# Side-chain replacements in a minibinder against a sugar ABC transporter

Target, a Pseudomonadota protein annotated as a sugar ABC transporter: MGELFIWTDVDPAHDTDFNRWYDREHMAERAAIPGFAWSRRYRAASGPRPYLALYRTASLGVFESAAYQRAFGQQTEWSLTNFGRMRDTLRRVMAVSPLAGAGMGSALGLLPLGSIDAAGKAAALADGALRIDGVLALRVLTPDPALSTPLPSEDRATRVLEPVLLVDATSQAAAGEALRMLAQRLDVAASRACVFQLLWDLHADELHPAAAVAPQP

Starting binder, 64 residues: MILKLLKMAYKLLKKMNIDPEEKEKLKKKIKEIEKEYEKSGKMSKEEEEKLYFKLVKIFRELFF

Backbone model:
Amino acid sequence: MGELFIWTDVDPAHDTDFNRWYDREHMAERAAIPGFAWSRRYRAASGPRPYLALYRTASLGVFESAAYQRAFGQQTEWSLTNFGRMRDTLRRVMAVSPLAGAGMGSALGLLPLGSIDAAGKAAALADGALRIDGVLALRVLTPDPALSTPLPSEDRATRVLEPVLLVDATSQAAAGEALRMLAQRLDVAASRACVFQLLWDLHADELHPAAAVAPQP
Amino acid sequence: MILKLLKMAYKLLKKMNIDPEEKEKLKKKIKEIEKEYEKSGKMSKEEEEKLYFKLVKIFRELFF
Repeated sequence: MGELFIWTDVDPAHDTDFNRWYDREHMAERAAIPGFAWSRRYRAASGPRPYLALYRTASLGVFESAAYQRAFGQQTEWSLTNFGRMRDTLRRVMAVSPLAGAGMGSALGLLPLGSIDAAGKAAALADGALRIDGVLALRVLTPDPALSTPLPSEDRATRVLEPVLLVDATSQAAAGEALRMLAQRLDVAASRACVFQLLWDLHADELHPAAAVAPQP
Repeated sequence: MILKLLKMAYKLLKKMNIDPEEKEKLKKKIKEIEKEYEKSGKMSKEEEEKLYFKLVKIFRELFF
């Protein structure tokens, strides 16, 4: 399984239109690509980047498919405008390693792990994290180096391709508790942990074949 | 249709908030593809498709 990981800030003068564009057009455009299973949007309570979008794919091979490549040739003017408003964006194409549990909650915890070694140790801690009330599921995302080429806006000198741990939870408090325990046990920086509220999700099988209409000027 | 993608590519590059030196590098890559398309007076569907994907790969790093 693959997962596209888009973590970004946006020009604050255009926050409303960014969300309108994402919600009315962009989520569906991505979920409609053959091999995509679902799109999910999150907003952080605090931190350097308030917006996270996650897209589940059947495999990493989807990101090399002709269908995925052609989607870049079909951007609307609205998409081009909002791409230009995004700031400090991290784009990673990730291999998915489910660790424990199942389901999606109203909150998501994110913990950058720093190393593959820390990602390996996280599997042994997952069942313990599930015992925290409100924690539903844990997974590790590992960036594929060939598919996660740097964005032109990224500082290549400080760029890190590192695994991240994700915690699905029923509340931000539960996600935060899990992240704090895991950061301590894995000896990774808890200050890098982020907690998000789920905004909404869209599954590919919810899309109607006749419904794709781009906004008109 | 590679001409539509070229036009879109220049528009996006103009809108991007990235280092001017990086913009110039990307602009040069786009122009090389444009020149290759223009110098072919008769381009097969296969050749045009290869240029299309070449241009798409330049922008894979810019799109989400």

The three-helix binder lay against a largely helical stretch of the target from Ala66 to Arg87, the strand carrying Arg91, and a loop around Pro152. All structures and binding effects described here were computed, not measured in a laboratory. Each design was made from, and compared with, the best so far, called the template. Replaced residues always belong to the binder.

## Lysine 11 to arginine, asparagine 17 to leucine and phenylalanine 53 to glutamate

Lys11 formed a salt bridge with target Glu77 and touched Leu80, while Asn17 met target Arg87 and Phe53 rested on target Ala66 and Gln69. With all three replaced, predicted binding dropped. No reliable pose emerged, so contacts could not explain the loss.

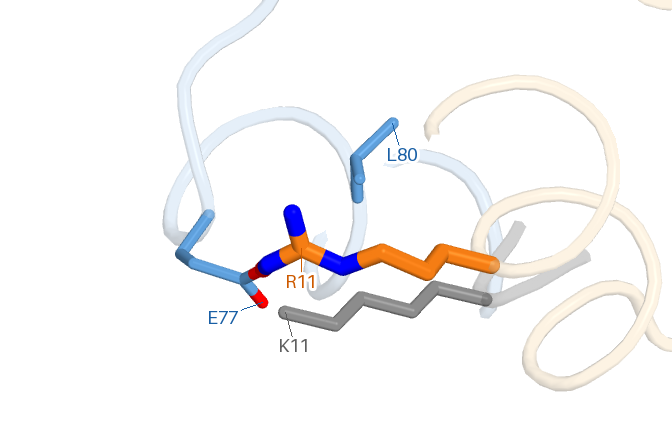
Lysine 11 to arginine beside Glu77 and Leu80, with the old side chain gray, the new one orange and target residues blue. The close-ups each come from a single predicted structure, whose polar contacts are dashed; the text follows the consensus of the predictions, so the two can differ.

## Phenylalanine 53 to isoleucine

Phe53, in the third helix, covered target Ala66 and Gln69. Swapped into the template, isoleucine scarcely altered predicted binding. It made no lasting target contact, suggesting that the ring contributed little.

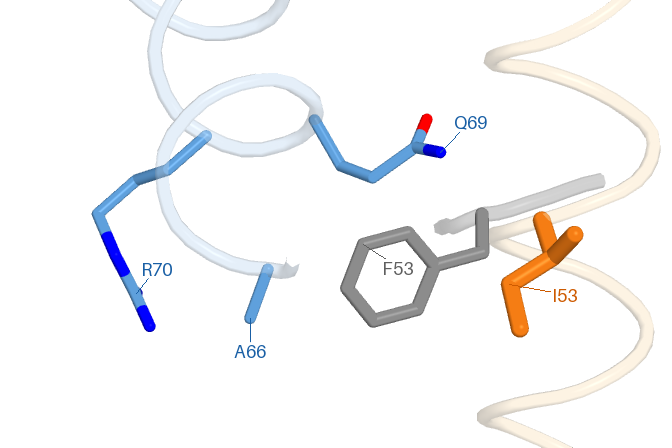
Phenylalanine 53 to isoleucine, with target Ala66, Gln69 and Arg70.

## Glutamate 49 to lysine

Glu49, in the same helix, paired with target Arg70. The lysine variant was predicted to bind about equally well. The salt bridge disappeared, but such pairs often add little when water competes for both charges.

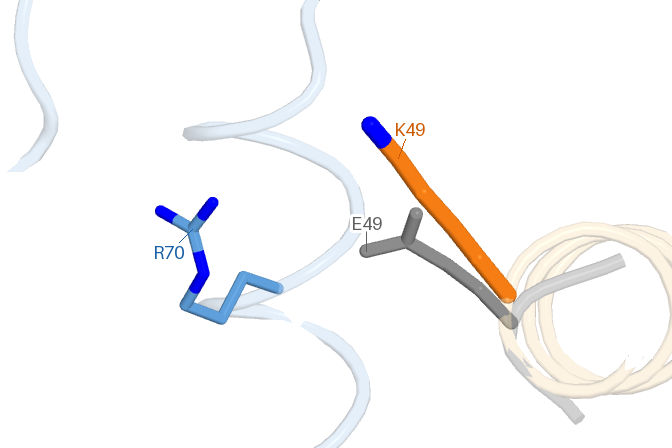
Glutamate 49 to lysine, with target Arg70.

## Methionine 16 to serine, arginine 60 to glutamine and glutamate 61 to leucine

Met16 grazed target Phe83 and Gly84, Arg60 lay against target Phe72, and Glu61 skirted the target loop from Thr149 to Pro152. Modelled binding fell with these replacements. The pose was too uncertain to show why.

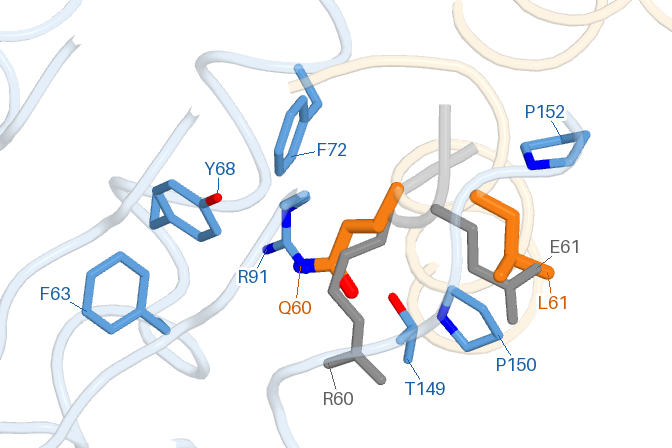
Arginine 60 to glutamine and glutamate 61 to leucine, with target residues including Phe72, Arg91, Thr149 and Pro152.

## Tyrosine 52 to phenylalanine

Tyr52, in the third helix, leaned on target Arg70. Removing its hydroxyl left expected binding essentially unchanged. Phenylalanine kept the contact, and binder Leu5 reached target Gly73. The hydroxyl appeared dispensable.

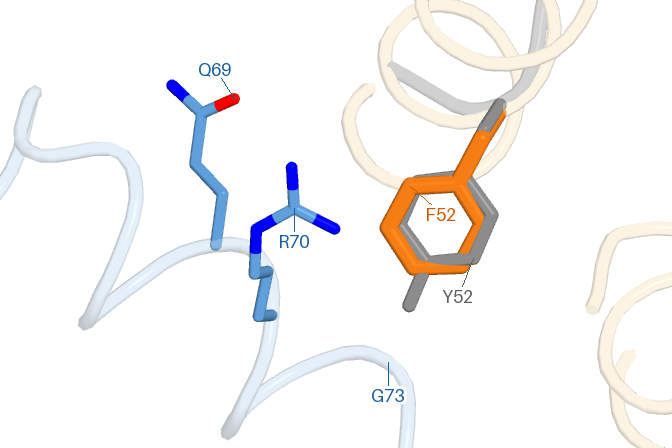
Tyrosine 52 to phenylalanine, with target Gln69, Arg70 and Gly73.

## Methionine 1 to aspartate, tyrosine 52 to methionine and valine 56 to threonine

Met1 had no persistent partner, Tyr52 touched target Arg70, and Val56 met target Gln69 and Phe72. This variant was a stronger predicted binder and became the template.

Asp1 and Met52 made no lasting contacts, while Thr56 retained Gln69. Binder Arg60 left target Phe72 and gained a backbone hydrogen bond to target Arg91, and binder Leu12 and Met16 engaged target Phe72 and Phe83, respectively. The binder may have seated better, although no single replacement could be credited.

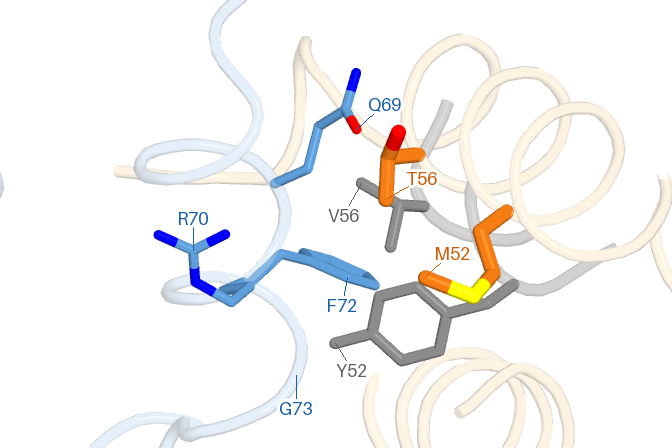
Valine 56 to threonine and tyrosine 52 to methionine, with target Gln69, Arg70, Phe72 and Gly73.

## Leucine 5 to tyrosine and isoleucine 18 to leucine

Leu5, in the first helix, touched target Phe72, and Ile18, in the following loop, touched target Pro152. Computed binding rose, and both replacements were carried forward.

Tyr5 spread over target Gln69, Phe72 and Gly73 and hydrogen-bonded to the Gln69 backbone; glycine, lacking a side chain, leaves room for a ring. Leu18 only brushed target Leu151, but binder Glu22 now met that residue and hydrogen-bonded to target Ser153, including its backbone. Either set of contacts could have helped.

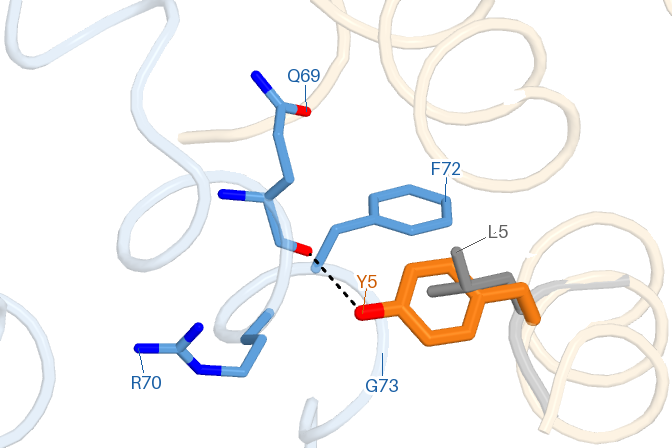
Leucine 5 to tyrosine, with target Gln69, Arg70, Phe72 and Gly73.

## Glutamate 61 to leucine

In the template, Glu61 of the terminal loop formed a salt bridge with target Arg91, hydrogen-bonded to the Thr149 backbone and touched Ser148 and Leu151. Leucine severely impaired predicted binding. It lay along target Thr149 to Pro152 without those polar bonds, while binder Glu22 lost target Leu151 and the Ser153 backbone. Its bulk may have shifted the target loop.

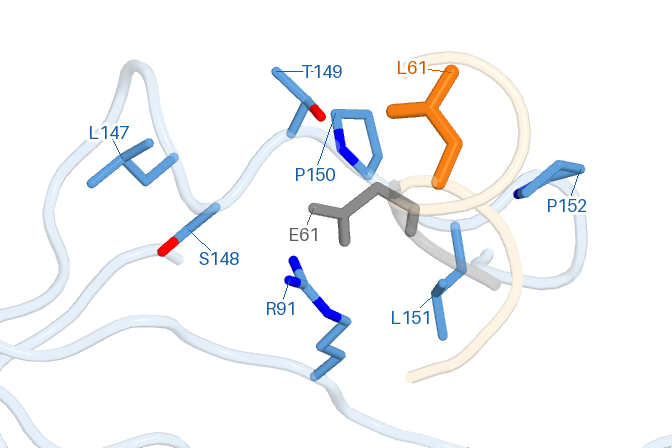
Glutamate 61 to leucine, with target Arg91 and Leu147 to Pro152.

## Leucine 18 to isoleucine

Leu18 made only glancing contact with target Leu151. The isoleucine variant was a far weaker predicted binder. Ile18 pressed on target Pro152 and Ser153, and binder Glu22 lost its Ser153 hydrogen bonds. Branching next to the backbone apparently obstructed this polar arrangement, which suggested that leucine had contributed to the earlier gain.

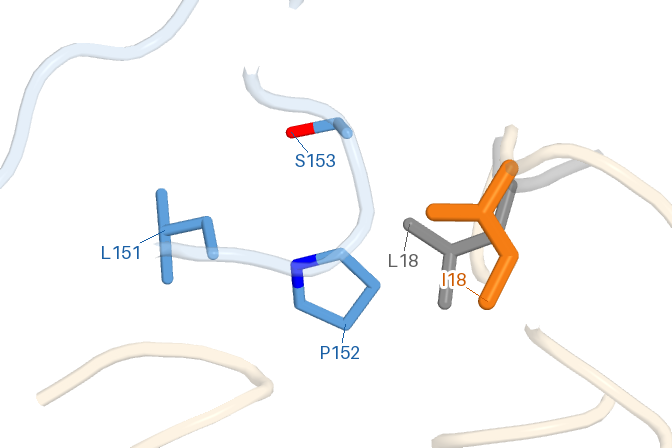
Leucine 18 to isoleucine, with target Leu151, Pro152 and Ser153.

## Glutamate 21 to lysine

Glu21, in the second helix, had no regular target partner. With lysine there, modelled binding declined. Lys21 also stayed clear, yet neighbouring Glu22 lost target Leu151 and Ser153. The charge reversal presumably acted indirectly.

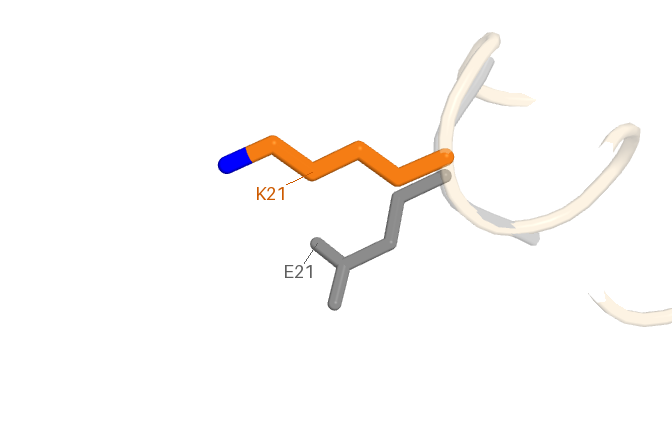
Glutamate 21 to lysine, with no target residue near enough to be drawn.

## Leucine 26 to isoleucine and methionine 52 to tyrosine

Neither Leu26, in the second helix, nor Met52, in the third, consistently touched the target. Together the replacements greatly weakened expected binding. Ile26 met target Pro152, Tyr52 skimmed target Gln69 and Arg70, and binder Glu22 lost target Leu151 and the Ser153 backbone. Disturbance of the loop was again plausible, but neither replacement was isolated.

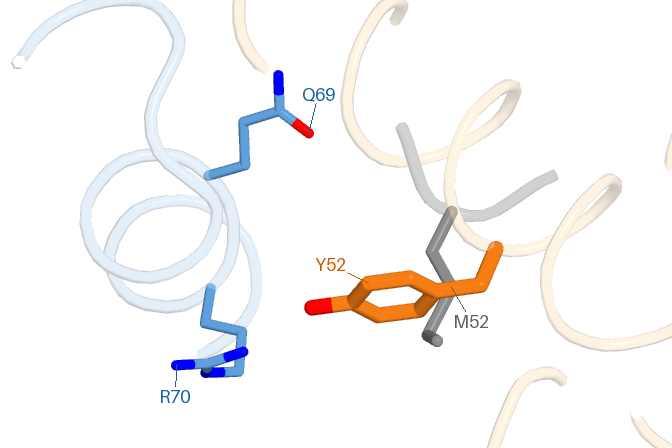
Methionine 52 to tyrosine, with target Gln69 and Arg70.

## Glutamate 22 to tyrosine and arginine 60 to methionine

Glu22 lay along target Leu151 to Ser153, hydrogen-bonding to the serine. Arg60 touched target Leu147 and hydrogen-bonded to Arg91 and the Ala146 backbone. The variant was predicted to bind far more weakly. It adopted a different pose, with Tyr22 on target Gly73 and Met60 on target Phe83, Met86 and Thr89. Removing two polar anchors together may have destabilized the original placement.

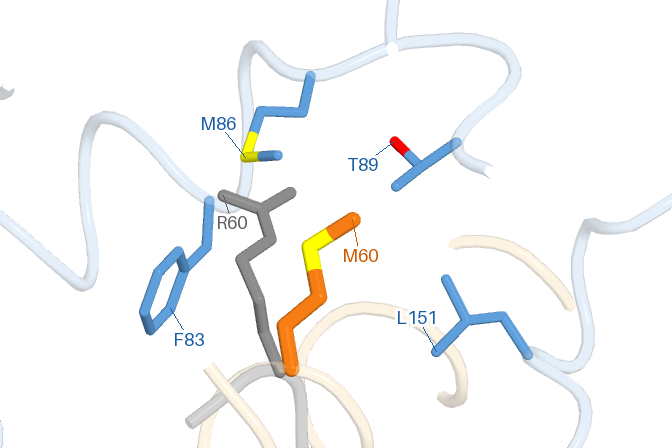
Arginine 60 to methionine, with the old binder laid onto the new pose beside target Phe83, Met86, Thr89 and Leu151.

## Glutamate 22 to arginine

Here Glu22, the partner of target Ser153, was replaced alone. Computed binding dropped sharply. Arg22 lay against target Arg156, and binder Arg60 lost its bond to target Arg91. Exchanging a hydrogen-bond acceptor for a repelled positive charge probably accounted for the loss.

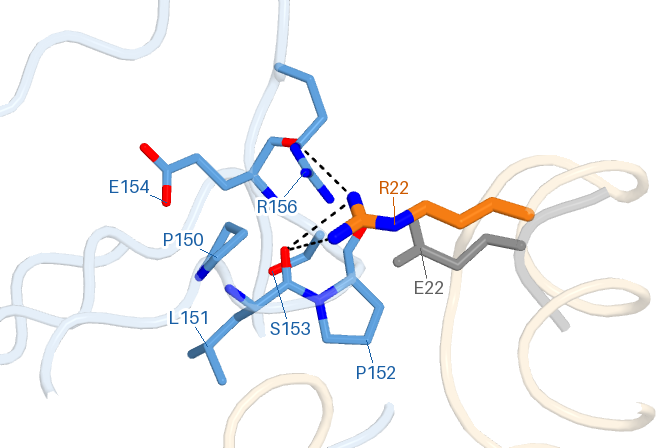
Glutamate 22 to arginine, with target Pro150 to Glu154 and Arg156.

## Glutamate 61 to proline

Glu61 still held target Arg91 and the Thr149 backbone. Proline boosted predicted binding, giving a new template. It nestled against target Thr149, Pro150 and Leu151, although binder Arg60 lost its bond to target Ala146. The salt bridge was therefore not essential. Unlike leucine, proline stopped short of Pro152, and its compact ring may have stiffened the binder's tail in a suitable shape.

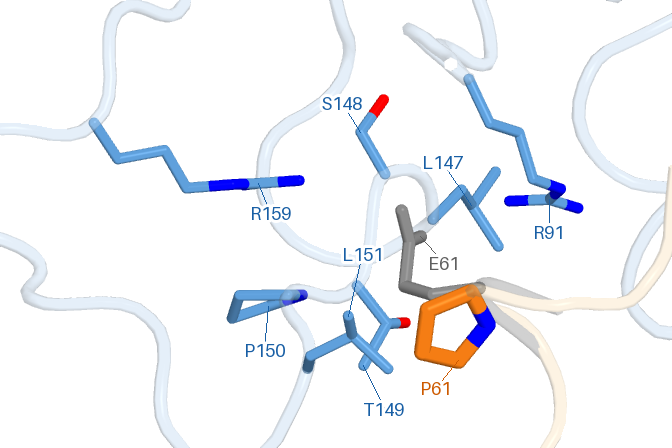
Glutamate 61 to proline, with target Arg91, Leu147 to Leu151 and Arg159.

## Lysine 29 to arginine and proline 61 to methionine

Lys29, in the second helix, touched target Pro152, while Pro61 met target Thr149 to Leu151. This variant was a weaker predicted binder. Arg29 lost contact, Met61 extended to Pro152, and binder Glu22 gave up its bonds to target Ser153. The resemblance to Leu61 suggested crowding, though Arg29 could also have been responsible.

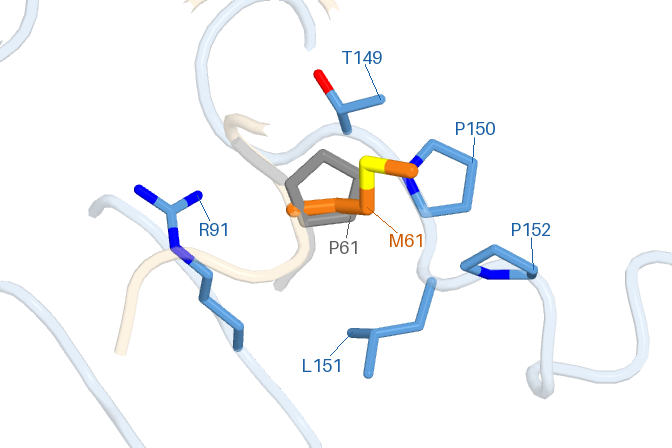
Proline 61 to methionine, with target Arg91 and Thr149 to Pro152.

## Tyrosine 5 to phenylalanine and phenylalanine 63 to isoleucine

Tyr5 hydrogen-bonded to the target Gln69 backbone, and binder Phe63 sat among target Arg30, Tyr68, Ala71, Phe72 and Gln75. Modelled binding fell steeply. Phe5 kept its packing but lacked the hydrogen bond. Ile63 retained only Tyr68, Phe72 and a backbone bond to Arg91, and binder Glu22 lost target Ser153. Either the missing hydroxyl or the underfilled pocket could have been costly.

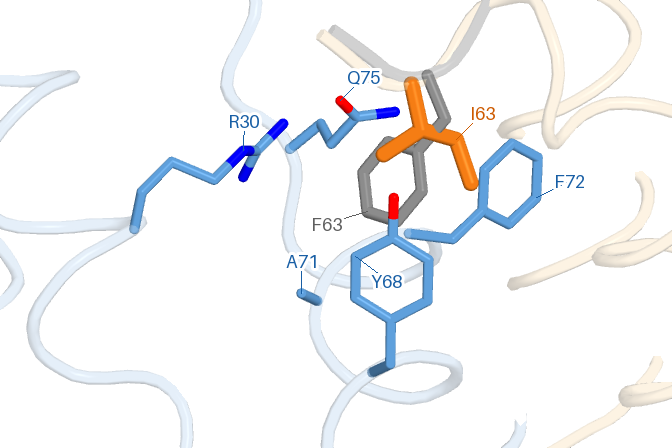
Phenylalanine 63 to isoleucine, with target Arg30, Tyr68, Ala71, Phe72 and Gln75.

## The resulting binder and the target's preferences

The best design carried Asp1, Tyr5, Leu18, Met52, Thr56 and Pro61. It was predicted to bind far better than the starting binder, through a confidently modelled interface.

Its sequence: DILKYLKMAYKLLKKMNLDPEEKEKLKKKIKEIEKEYEKSGKMSKEEEEKLMFKLTKIFRPLFF

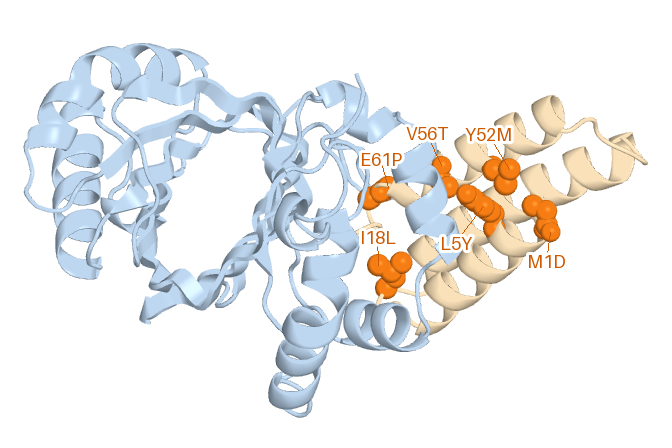
The final complex, with the target pale blue, the binder pale orange and side chains differing from the start as orange spheres.

The predictions favored a nonpolar centre supported by well-placed hydrogen bonds. Binder Met8, Leu12, Met16 and Phe59 covered target Phe72, Leu80 and Phe83, while binder Phe64 lodged among target Ile6, Phe83, Met86, Thr89 and Arg91. Tyrosine at 5, phenylalanine at 63 and threonine at 56, which hydrogen-bonded to target Gln69, suited the helical face, although none was tested alone. The backbones of binder residues 60 and 63 held target Arg91.

At the target loop, the models preferred an acidic acceptor at binder position 22 for Ser153, leucine at 18 and a compact proline at 61. They disfavored positive charge at 21 or 22, isoleucine at 18 and longer hydrophobic side chains at 61. Positions 49, 52 and 53 tolerated the single replacements tried early on. Extra packing against target Pro152 was no benefit in the predictions when it came at the expense of the hydrogen bonds to Ser153.